Interviewer: Which surface does the binder cover?

Designer: A patch of loops and helices on a thioredoxin domain-containing protein from Pseudomonadota. The binder is a nanobody, numbered sequentially along its chain. Nothing here is measured: structures and outcomes alike are computed.

Interviewer: The target reads: MKTILLLALSATLLIAGCDRGGRDPVFDDSIKGQTAPDFSLPQLGKDTPLKLSDYKGKLVLLNFWASWCPPCRVEVPDFVAMQSKYGGEKFTIIGVSIEGKDEMMPFVTANKMNYPLTYGQDAGNKLAATYGDPDGALPYSVLISPEQKVLDIYTGIISKEKFEKILAKHL

The starting nanobody reads: QVQLVESGGALVQPGGSLRLSCAASGFTSSIMVARWYRQAPGKEREWVAGMDLRDGATSYEDSVKGRFTISRDDARNTVYLQMNSLKPEDTAVYYCNVFAGRIYWGQGTQVTVSS

Predicted structure:
């Protein structure tokens, strides 16, 4: 008495390659030590574009971000504080949003972002790729010397402590 | 293999409604943010709606506020765009994307609003 139970359900063919389905971002750090690529993109609050070449003589932290990006949102208050403390003739942050102007503005206003901001959905993504982030990982930052050479790249959040160490080394 | 597949695009008359779906599969990292974009012929792709999947916060481009609603079904790993009161200017290919440490794009679904 009591028959068969054929379980028809086994077929989770876990395909061997799918352990990498959401692959980690690939970064191209070959740009380190090279001349930083120039660019010209719309600048928030100004009628003229933001050009990297206008920042010769300053150490620049070029930061790729978006207002909807959760780790980006975490680091921005620290970036505002660091720009207040160190920004001037020798140092600035430049934010490159991969958004349109209107999309980022509520966050910019709420956080009182105090450093040069440029933007563009397609243009920002293309620029990030040019700077070694073809996969669009965020946040992504590039440190650029006063002579406009790429000194280093940073993937993910830059804490205030790490930012202080970077500036202590390069200012 | 990571995939985002949009579906639900159709031809509808002005004033009609449509529901788009974006099904995500193959992700090993948590998807934190989902967003809808659209691209009309001859135009740049533009943001439409977004949701932070961690807390459900939503945002919308001004021209779609009150007409479009982004929502989700976590059990099906799917994000939706409910589009009401459709207008001819809503005609576009609609794309979803998600953020899971980086950005992933779907292949798009066509929405056409015409009489």
């Amino acid at each position: 008495m009591k028959t068969i139970l054929l379980l028809a359900l086994s077929a989770t063919l876990l395909i061997a390659g799918c352990d990498r389905g959401g692959r980690d971002p690939v970064f191209d750090d070959s740009i380190k030590g090279q001349t930083a690529p120039d660019f010209s993109l719309p600048q928030l609050g100004k009628d003229t574009p933001l050009k990297l070449s206008d920042y010769k003589g300053k150490l620049v932290l070029l930061n790729f971000w978006a207002s909807w990006c959760p780790p980006c949102r975490v680091e921005v208050p620290d970036f505002v504080a660091m720009q207040s403390k160190y920004g001037g003739e020798k140092f600035t942050i430049i934010g490159v949003s991969i958004e349109g102007k209107d999309e980022m503005m509520p966050f910019v206003t709420a956080n009182k972002m105090n450093y040069p901001l440029t933007y563009g959905q397609d243009a920002g993504n293309k620029l990030a790729a040019t700077y070694g982030d073809p996969d669009g990982a965020l946040p992504y930052s590039v440190l650029i010397s006063p002579e406009q050479k790429v000194l280093d790249i940073y993937t993910g959040i830059i804490s205030k402590e790490k930012f202080e160490k970077i500036l202590a080394k390069h200012l | 293999q990571v995939q985002l597949v949009e579906s639900g695009g159709a031809l509808v008359q002005p004033g009609g409604s449509l529901r788009l779906s974006c099904a995500a599969s193959g992700f090993t990292s948590s998807i934190m943010v989902a967003r809808w974009y659209r691209q009309a012929p001859g135009k740049e792709r533009e943001w439409v709606a977004g949701m932070d999947l961690r807390d459900g916060a939503t945002s919308y481009e001004d021209s779609v506020k009150g007409r479009f609603t982004i929502s989700r079904d976590d059990a099906r790993n799917t994000v939706y765009l409910q589009m009401n009161s459709l207008k001819p200017e809503d005609t576009a290919v609609y794309y979803c994307n998600v953020f899971a440490g980086r950005i992933y794009w779907g292949q798009g679904t066509q929405v056409t609003v015409s009489s």

The first candidate is Ser29Leu/Gly101Ser. Ser29 in CDR1 has no steady partner, and Gly101 in CDR3 grazes target Pro25, Ala137 and Leu138. Briefly, the predicted effect on binding?

Designer: Essentially none, so the start remains the running best. Leu29 only brushes target Gly22, and Ser101 keeps the same light contacts.

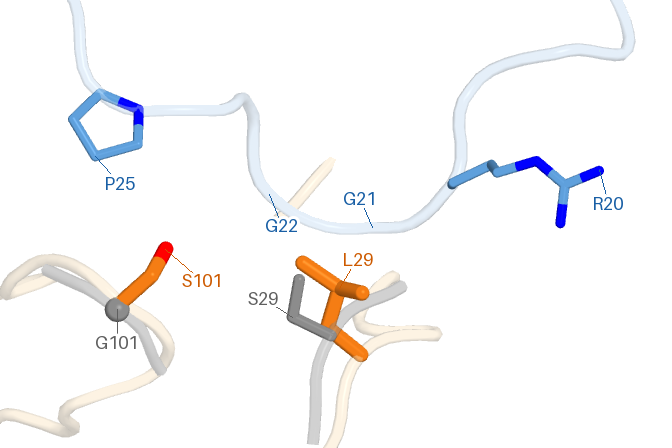
Ser29Leu/Gly101Ser near target Gly22 and Pro25, with old side chains gray, new ones orange and target residues blue. In every panel, a dashed line is a polar contact in that particular model; the text counts only contacts that most of the models share.

Interviewer: Phe99 in CDR3 rests against target Trp68, Pro70, Pro71 and Leu138, and its neighbour Ile103 against Trp68. Does Phe99Leu/Ile103Leu improve predicted recognition?

Designer: No, it worsens sharply, leaving no reliable pose. Leucine may cover that hydrophobic patch less well than a ring, but either swap could be responsible.

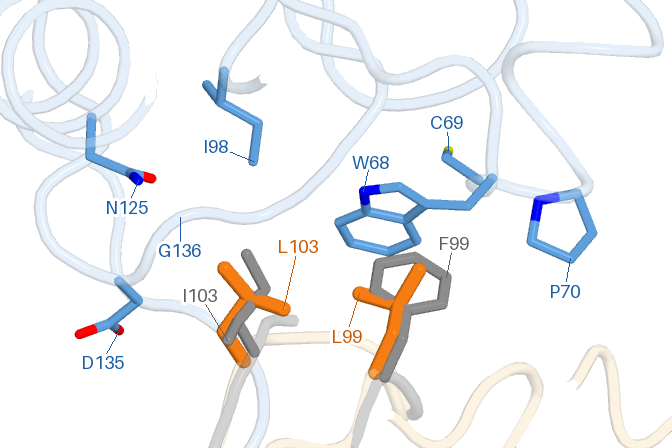
Phe99Leu/Ile103Leu laid onto the earlier pose, with target Trp68, Pro70 and Asn125.

Interviewer: Does Ile103His alone, at that Trp68 contact, push predicted affinity up or down?

Designer: Far down, with no trustworthy placement. Perhaps the rigid imidazole fits poorly beside the target's tryptophan.

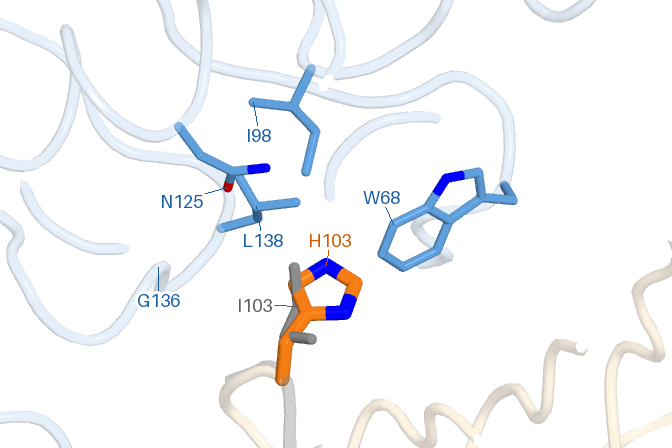
Ile103His laid onto the earlier pose, with target Trp68, Ile98 and Asn125.

Interviewer: Met32 in CDR1 leans on target Pro70, while Gly101 makes its glancing contacts. Does Met32Glu/Gly101Leu compromise modelled recognition?

Designer: No, it improves, and this becomes the running best. Glu32 just brushes target Pro70 and Pro71, and Leu101 touches what glycine did, so the contacts don't explain the gain.

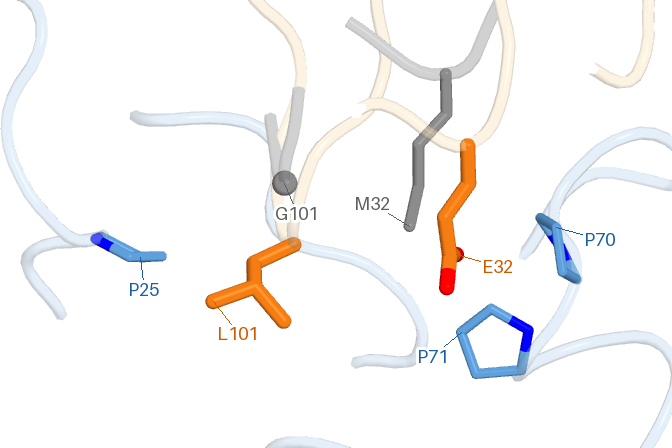
Met32Glu/Gly101Leu with target Pro25, Pro70 and Pro71.

Interviewer: In CDR3, Ala100 has no steady contact and Leu101 skims target Pro25, Ala137 and Leu138. Briefly, Ala100Lys/Leu101Met and predicted binding?

Designer: It improves, and both swaps carry forward. Lys100 finds no partner, but Met101 forms a backbone-to-backbone hydrogen bond with target Leu138, and the binder's Val2 and Tyr104 settle against target Gly21. The loop may sit better, though neither swap can take sole credit.

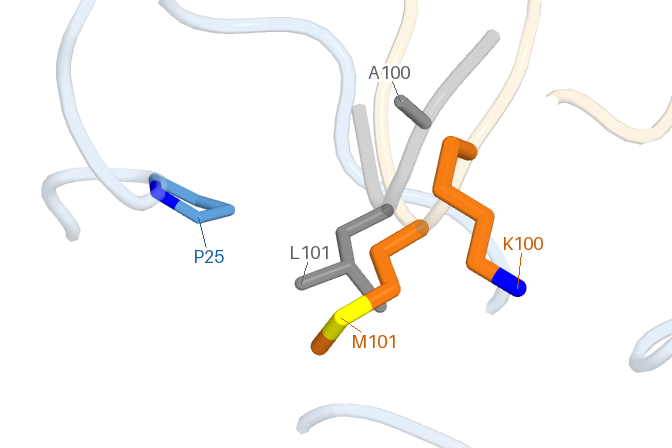
Ala100Lys/Leu101Met near target Pro25.

Interviewer: Glu32 now lies against target Pro70, and Phe99 adds target Cys69 to its partners. Does Glu32Gln/Phe99Trp confer better predicted recognition?

Designer: No, much worse. Gln32 keeps Pro70, but Trp99 loses Cys69 and Leu138, and Met101's backbone bond goes. The larger ring may displace CDR3, though the swaps aren't separated.

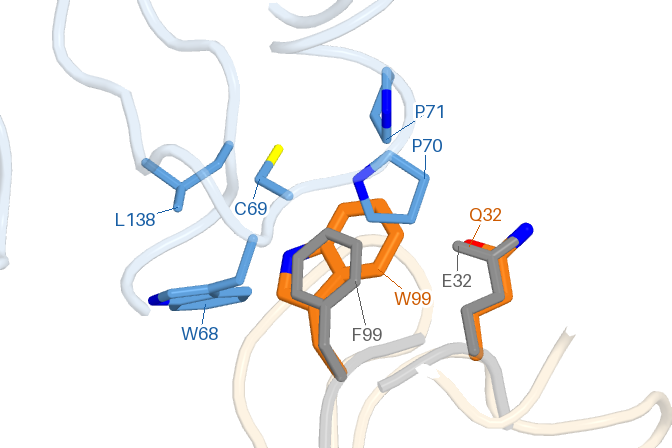
Glu32Gln/Phe99Trp with target Trp68, Cys69, Pro70, Pro71 and Leu138.

Interviewer: Phe99Leu/Tyr104Ser changes that same phenylalanine and the CDR3 tyrosine on target Gly21. Which way does expected affinity move?

Designer: Steeply down, with no dependable pose. Removing both aromatic rings plausibly costs too much packing.

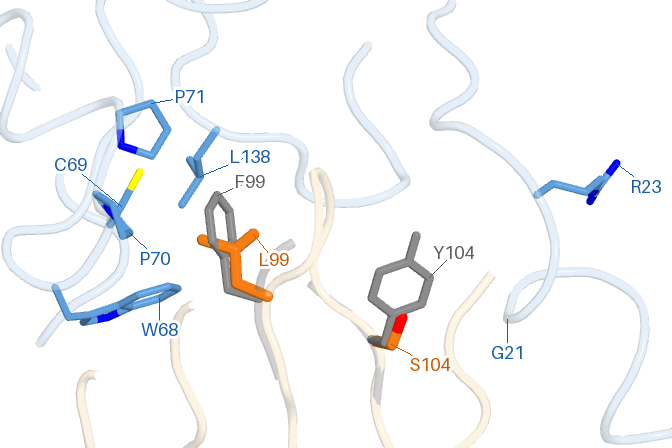
Phe99Leu/Tyr104Ser laid onto the earlier pose, with target Gly21, Trp68 and Pro70.

Interviewer: And Phe99Leu/Tyr104Phe, at the same contacts: does it compromise predicted recognition?

Designer: Yes, severely, and again the binder can't be placed with confidence. Position 104 loses only a hydroxyl here, so suspicion falls on the recurring Phe99Leu.

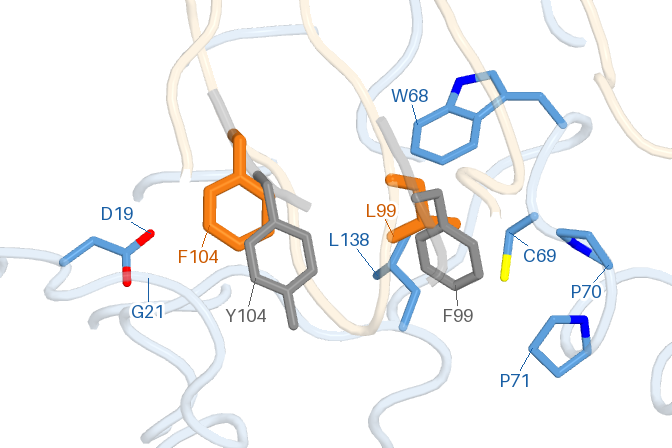
Phe99Leu/Tyr104Phe with target Gly21, Trp68 and Pro70.

Interviewer: Ile103 still rests on target Trp68. Briefly, Ile103Gln and modelled binding?

Designer: It improves, giving a new running best. Gln103 keeps Trp68, hydrogen-bonds to target Asn125 and pairs its backbone with target Gly136. A slim, flexible side chain with an amide tip apparently suits this partly polar spot, where histidine's ring does not.

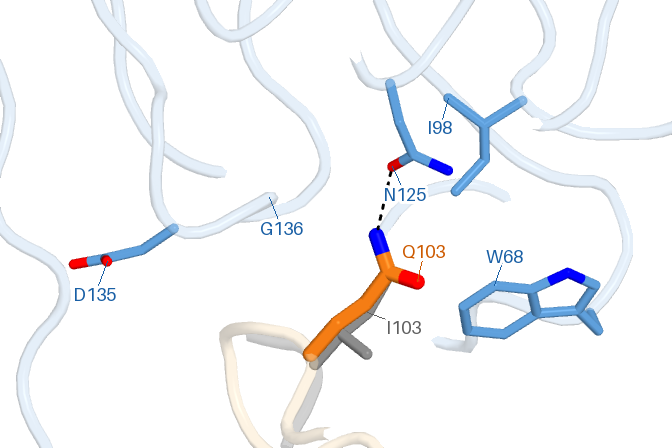
Ile103Gln with target Trp68, Asn125 and Gly136.

Interviewer: Val33 in CDR1 sits against target Trp68 and Pro70. Does Val33Leu improve predicted recognition?

Designer: No, it falls greatly. Leu33 keeps those partners, but the pose shifts. Phe99 loses target Cys69 and Pro71, and framework Arg45 loses its backbone hydrogen bond to target Gln121. Met101 gains target Pro25, while the binder's Arg102 nears the like-charged target Arg23. The extra carbon seems to wedge the surfaces out of register.

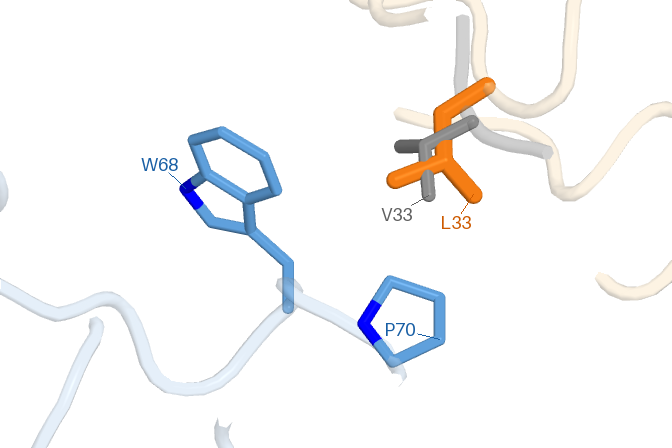
Val33Leu with target Trp68 and Pro70.

Interviewer: In CDR1, Glu32 grazes target Pro70 and Pro71, while Arg35 lies on target Trp68 and forms a salt bridge with target Glu103. Does Glu32Gln/Arg35Gly move predicted affinity up or down?

Designer: Far down, with no credible pose. Glycine can supply neither arginine's packing nor its charge, a likely cause, although Glu32Gln appears in another poor candidate too.

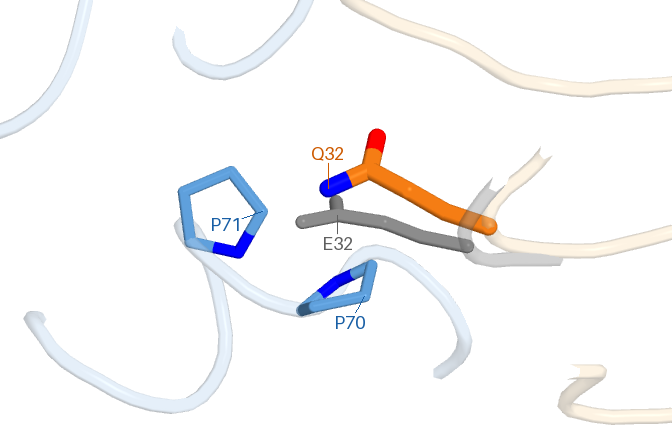
Glu32Gln with target Pro70 and Pro71.

Interviewer: Phe99 spans target Trp68, Cys69, Pro70, Pro71 and Leu138. Does Phe99Ile compromise modelled recognition?

Designer: Yes, badly, and no reliable pose remains. This lone swap shows that being hydrophobic isn't enough. The patch probably needs the flat ring's shape and reach.

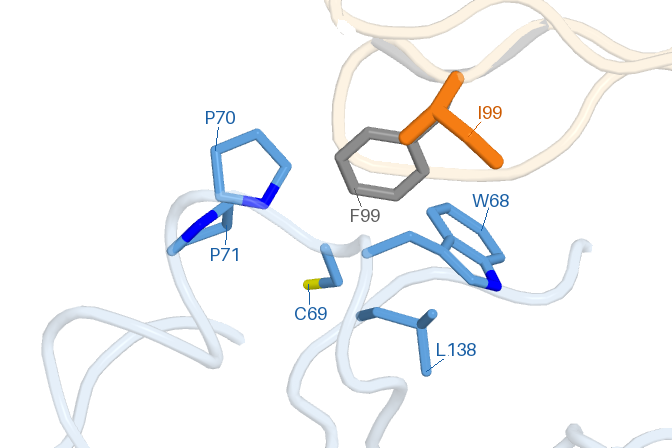
Phe99Ile laid onto the earlier pose, with target Trp68, Cys69, Pro70, Pro71 and Leu138.

Interviewer: Val33 and Arg35 share target Trp68, with valine also on Pro70 and arginine bridging to target Glu103. Briefly, Val33Thr/Arg35Lys and predicted binding?

Designer: It is heavily impaired. Thr33 hydrogen-bonds to Trp68's backbone but leaves Pro70. Lys35 keeps Trp68 without the salt bridge, so positive charge alone may not suffice. The binder's Gln103 also loses its bonds to target Asn125 and Gly136, and Arg102 approaches target Arg23.

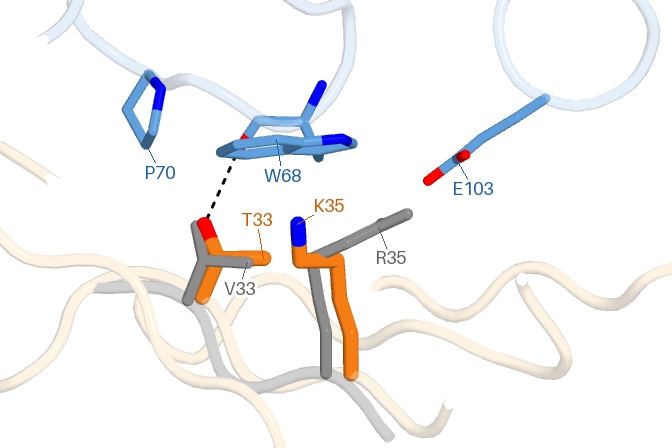
Val33Thr/Arg35Lys with target Trp68, Pro70 and Glu103.

Interviewer: Thr28Ile/Val33Thr changes that valine again, plus CDR1's Thr28, which touches and hydrogen-bonds to target Arg23. Is predicted recognition better?

Designer: No, worse. Ile28, lacking a hydroxyl, has no steady contact. Thr33 bonds to Trp68's backbone and keeps Pro70, yet Arg35's salt bridge and Arg45's bond to target Gln121 vanish. Both Thr33 candidates lose that bridge, so threonine may itself disturb it.

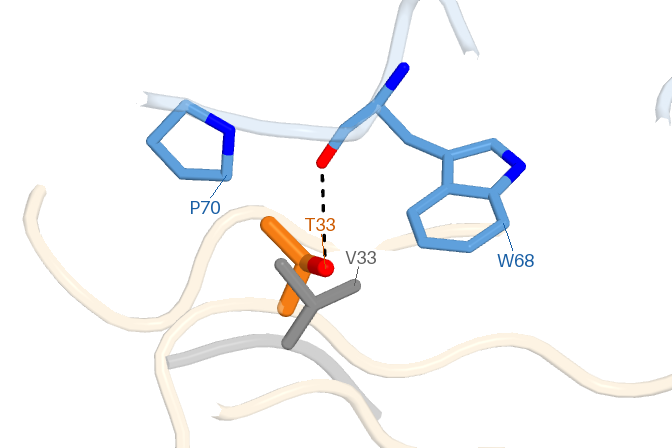
Val33Thr with target Trp68 and Pro70.

Interviewer: Arg35Met/Phe99Glu replaces the partner of target Glu103 and the ring on target Trp68 and the prolines. Your view on expected affinity?

Designer: Far down, with no convincing pose. Methionine cannot make a salt bridge, and glutamate brings charge to a hydrophobic patch. Either could be enough.

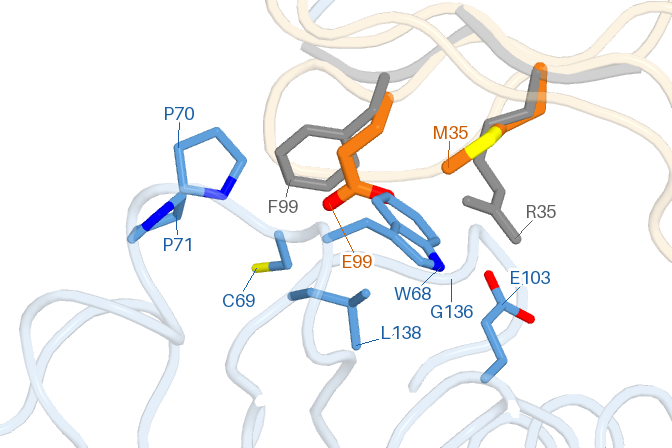
Arg35Met/Phe99Glu laid onto the earlier pose, with target Trp68, Pro70 and Glu103.

Interviewer: Arg54 in CDR2 leans on target Pro70, and Met101 bonds through its backbone to target Leu138. Does Arg54Glu/Met101Gly compromise predicted recognition?

Designer: Yes. Glu54 loses contact, while Gly101 keeps the backbone bond. Lost packing or a floppier CDR3 could explain it.

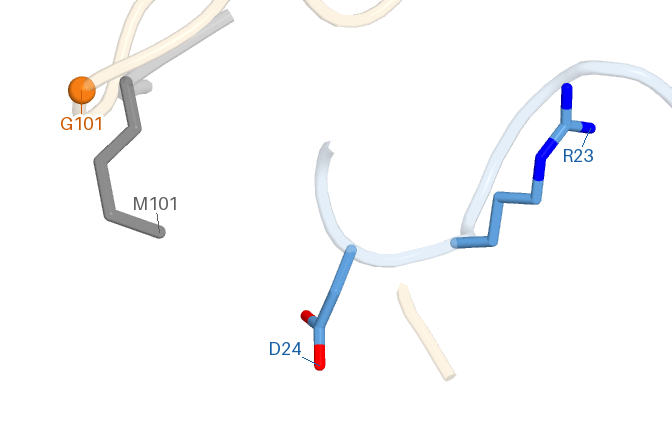
Met101Gly near target Arg23 and Asp24.

Interviewer: Arg54Ala/Arg102His changes that Pro70 contact and CDR3's Arg102, which touches target Pro25 and Ala137 and forms a salt bridge with target Asp135. Briefly, predicted binding?

Designer: It weakens. Ala54 has no steady partner. His102 keeps the packing and bonds to target Arg23's backbone, but the salt bridge goes, as does Gln103's bond to target Gly136. Mostly neutral histidine is probably a poor substitute, though losing Arg54 may contribute.

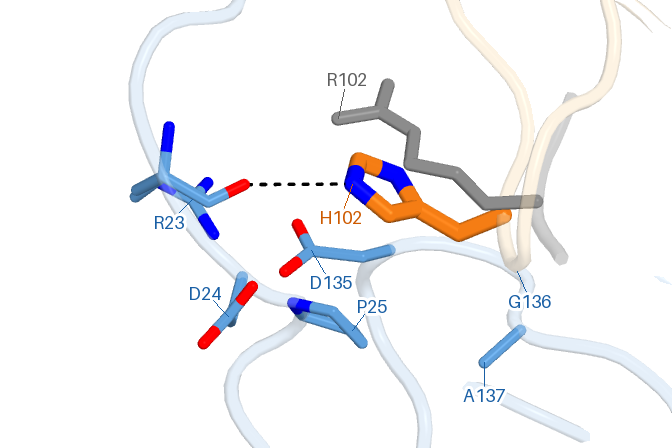
Arg102His with target Arg23, Pro25, Asp135 and Ala137.

Interviewer: Which design comes out best overall?

Designer: The one carrying Met32Glu/Ala100Lys/Gly101Met/Ile103Gln, with a confidently modelled interface predicted to be far better than the start's: QVQLVESGGALVQPGGSLRLSCAASGFTSSIEVARWYRQAPGKEREWVAGMDLRDGATSYEDSVKGRFTISRDDARNTVYLQMNSLKPEDTAVYYCNVFKMRQYWGQGTQVTVSS

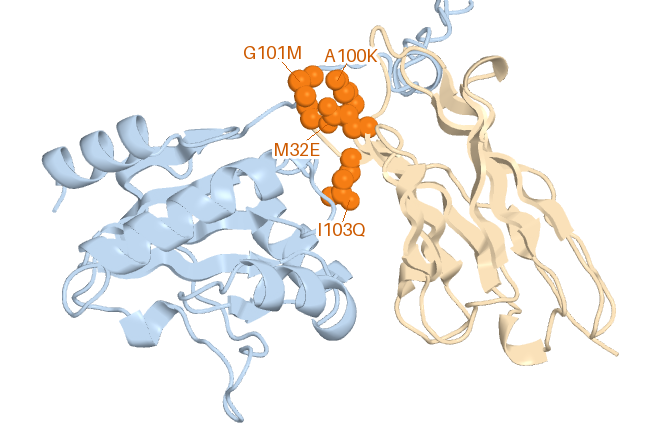
The final complex, target pale blue and binder pale orange, with side chains that differ from the start as orange spheres.

Interviewer: What does this target want from a binder?

Designer: The predictions favor a close fit around target Trp68 and Pro70, supplied by the binder's Phe99, Val33 and Arg35, with that arginine also reaching target Glu103. They favor glutamine at binder position 103 for hydrogen bonding to target Asn125, and a CDR3 backbone that pairs with target Gly136 and Leu138. Less certainly, since they change only in pairs, they favor keeping Arg102 by target Asp135, Arg54 on target Pro70, and Thr28 and Tyr104 by target Arg23. Position 101 looks more tolerant. Avoid replacing Phe99, enlarging Val33 or making it polar, putting histidine at binder position 103, or giving up the salt bridges.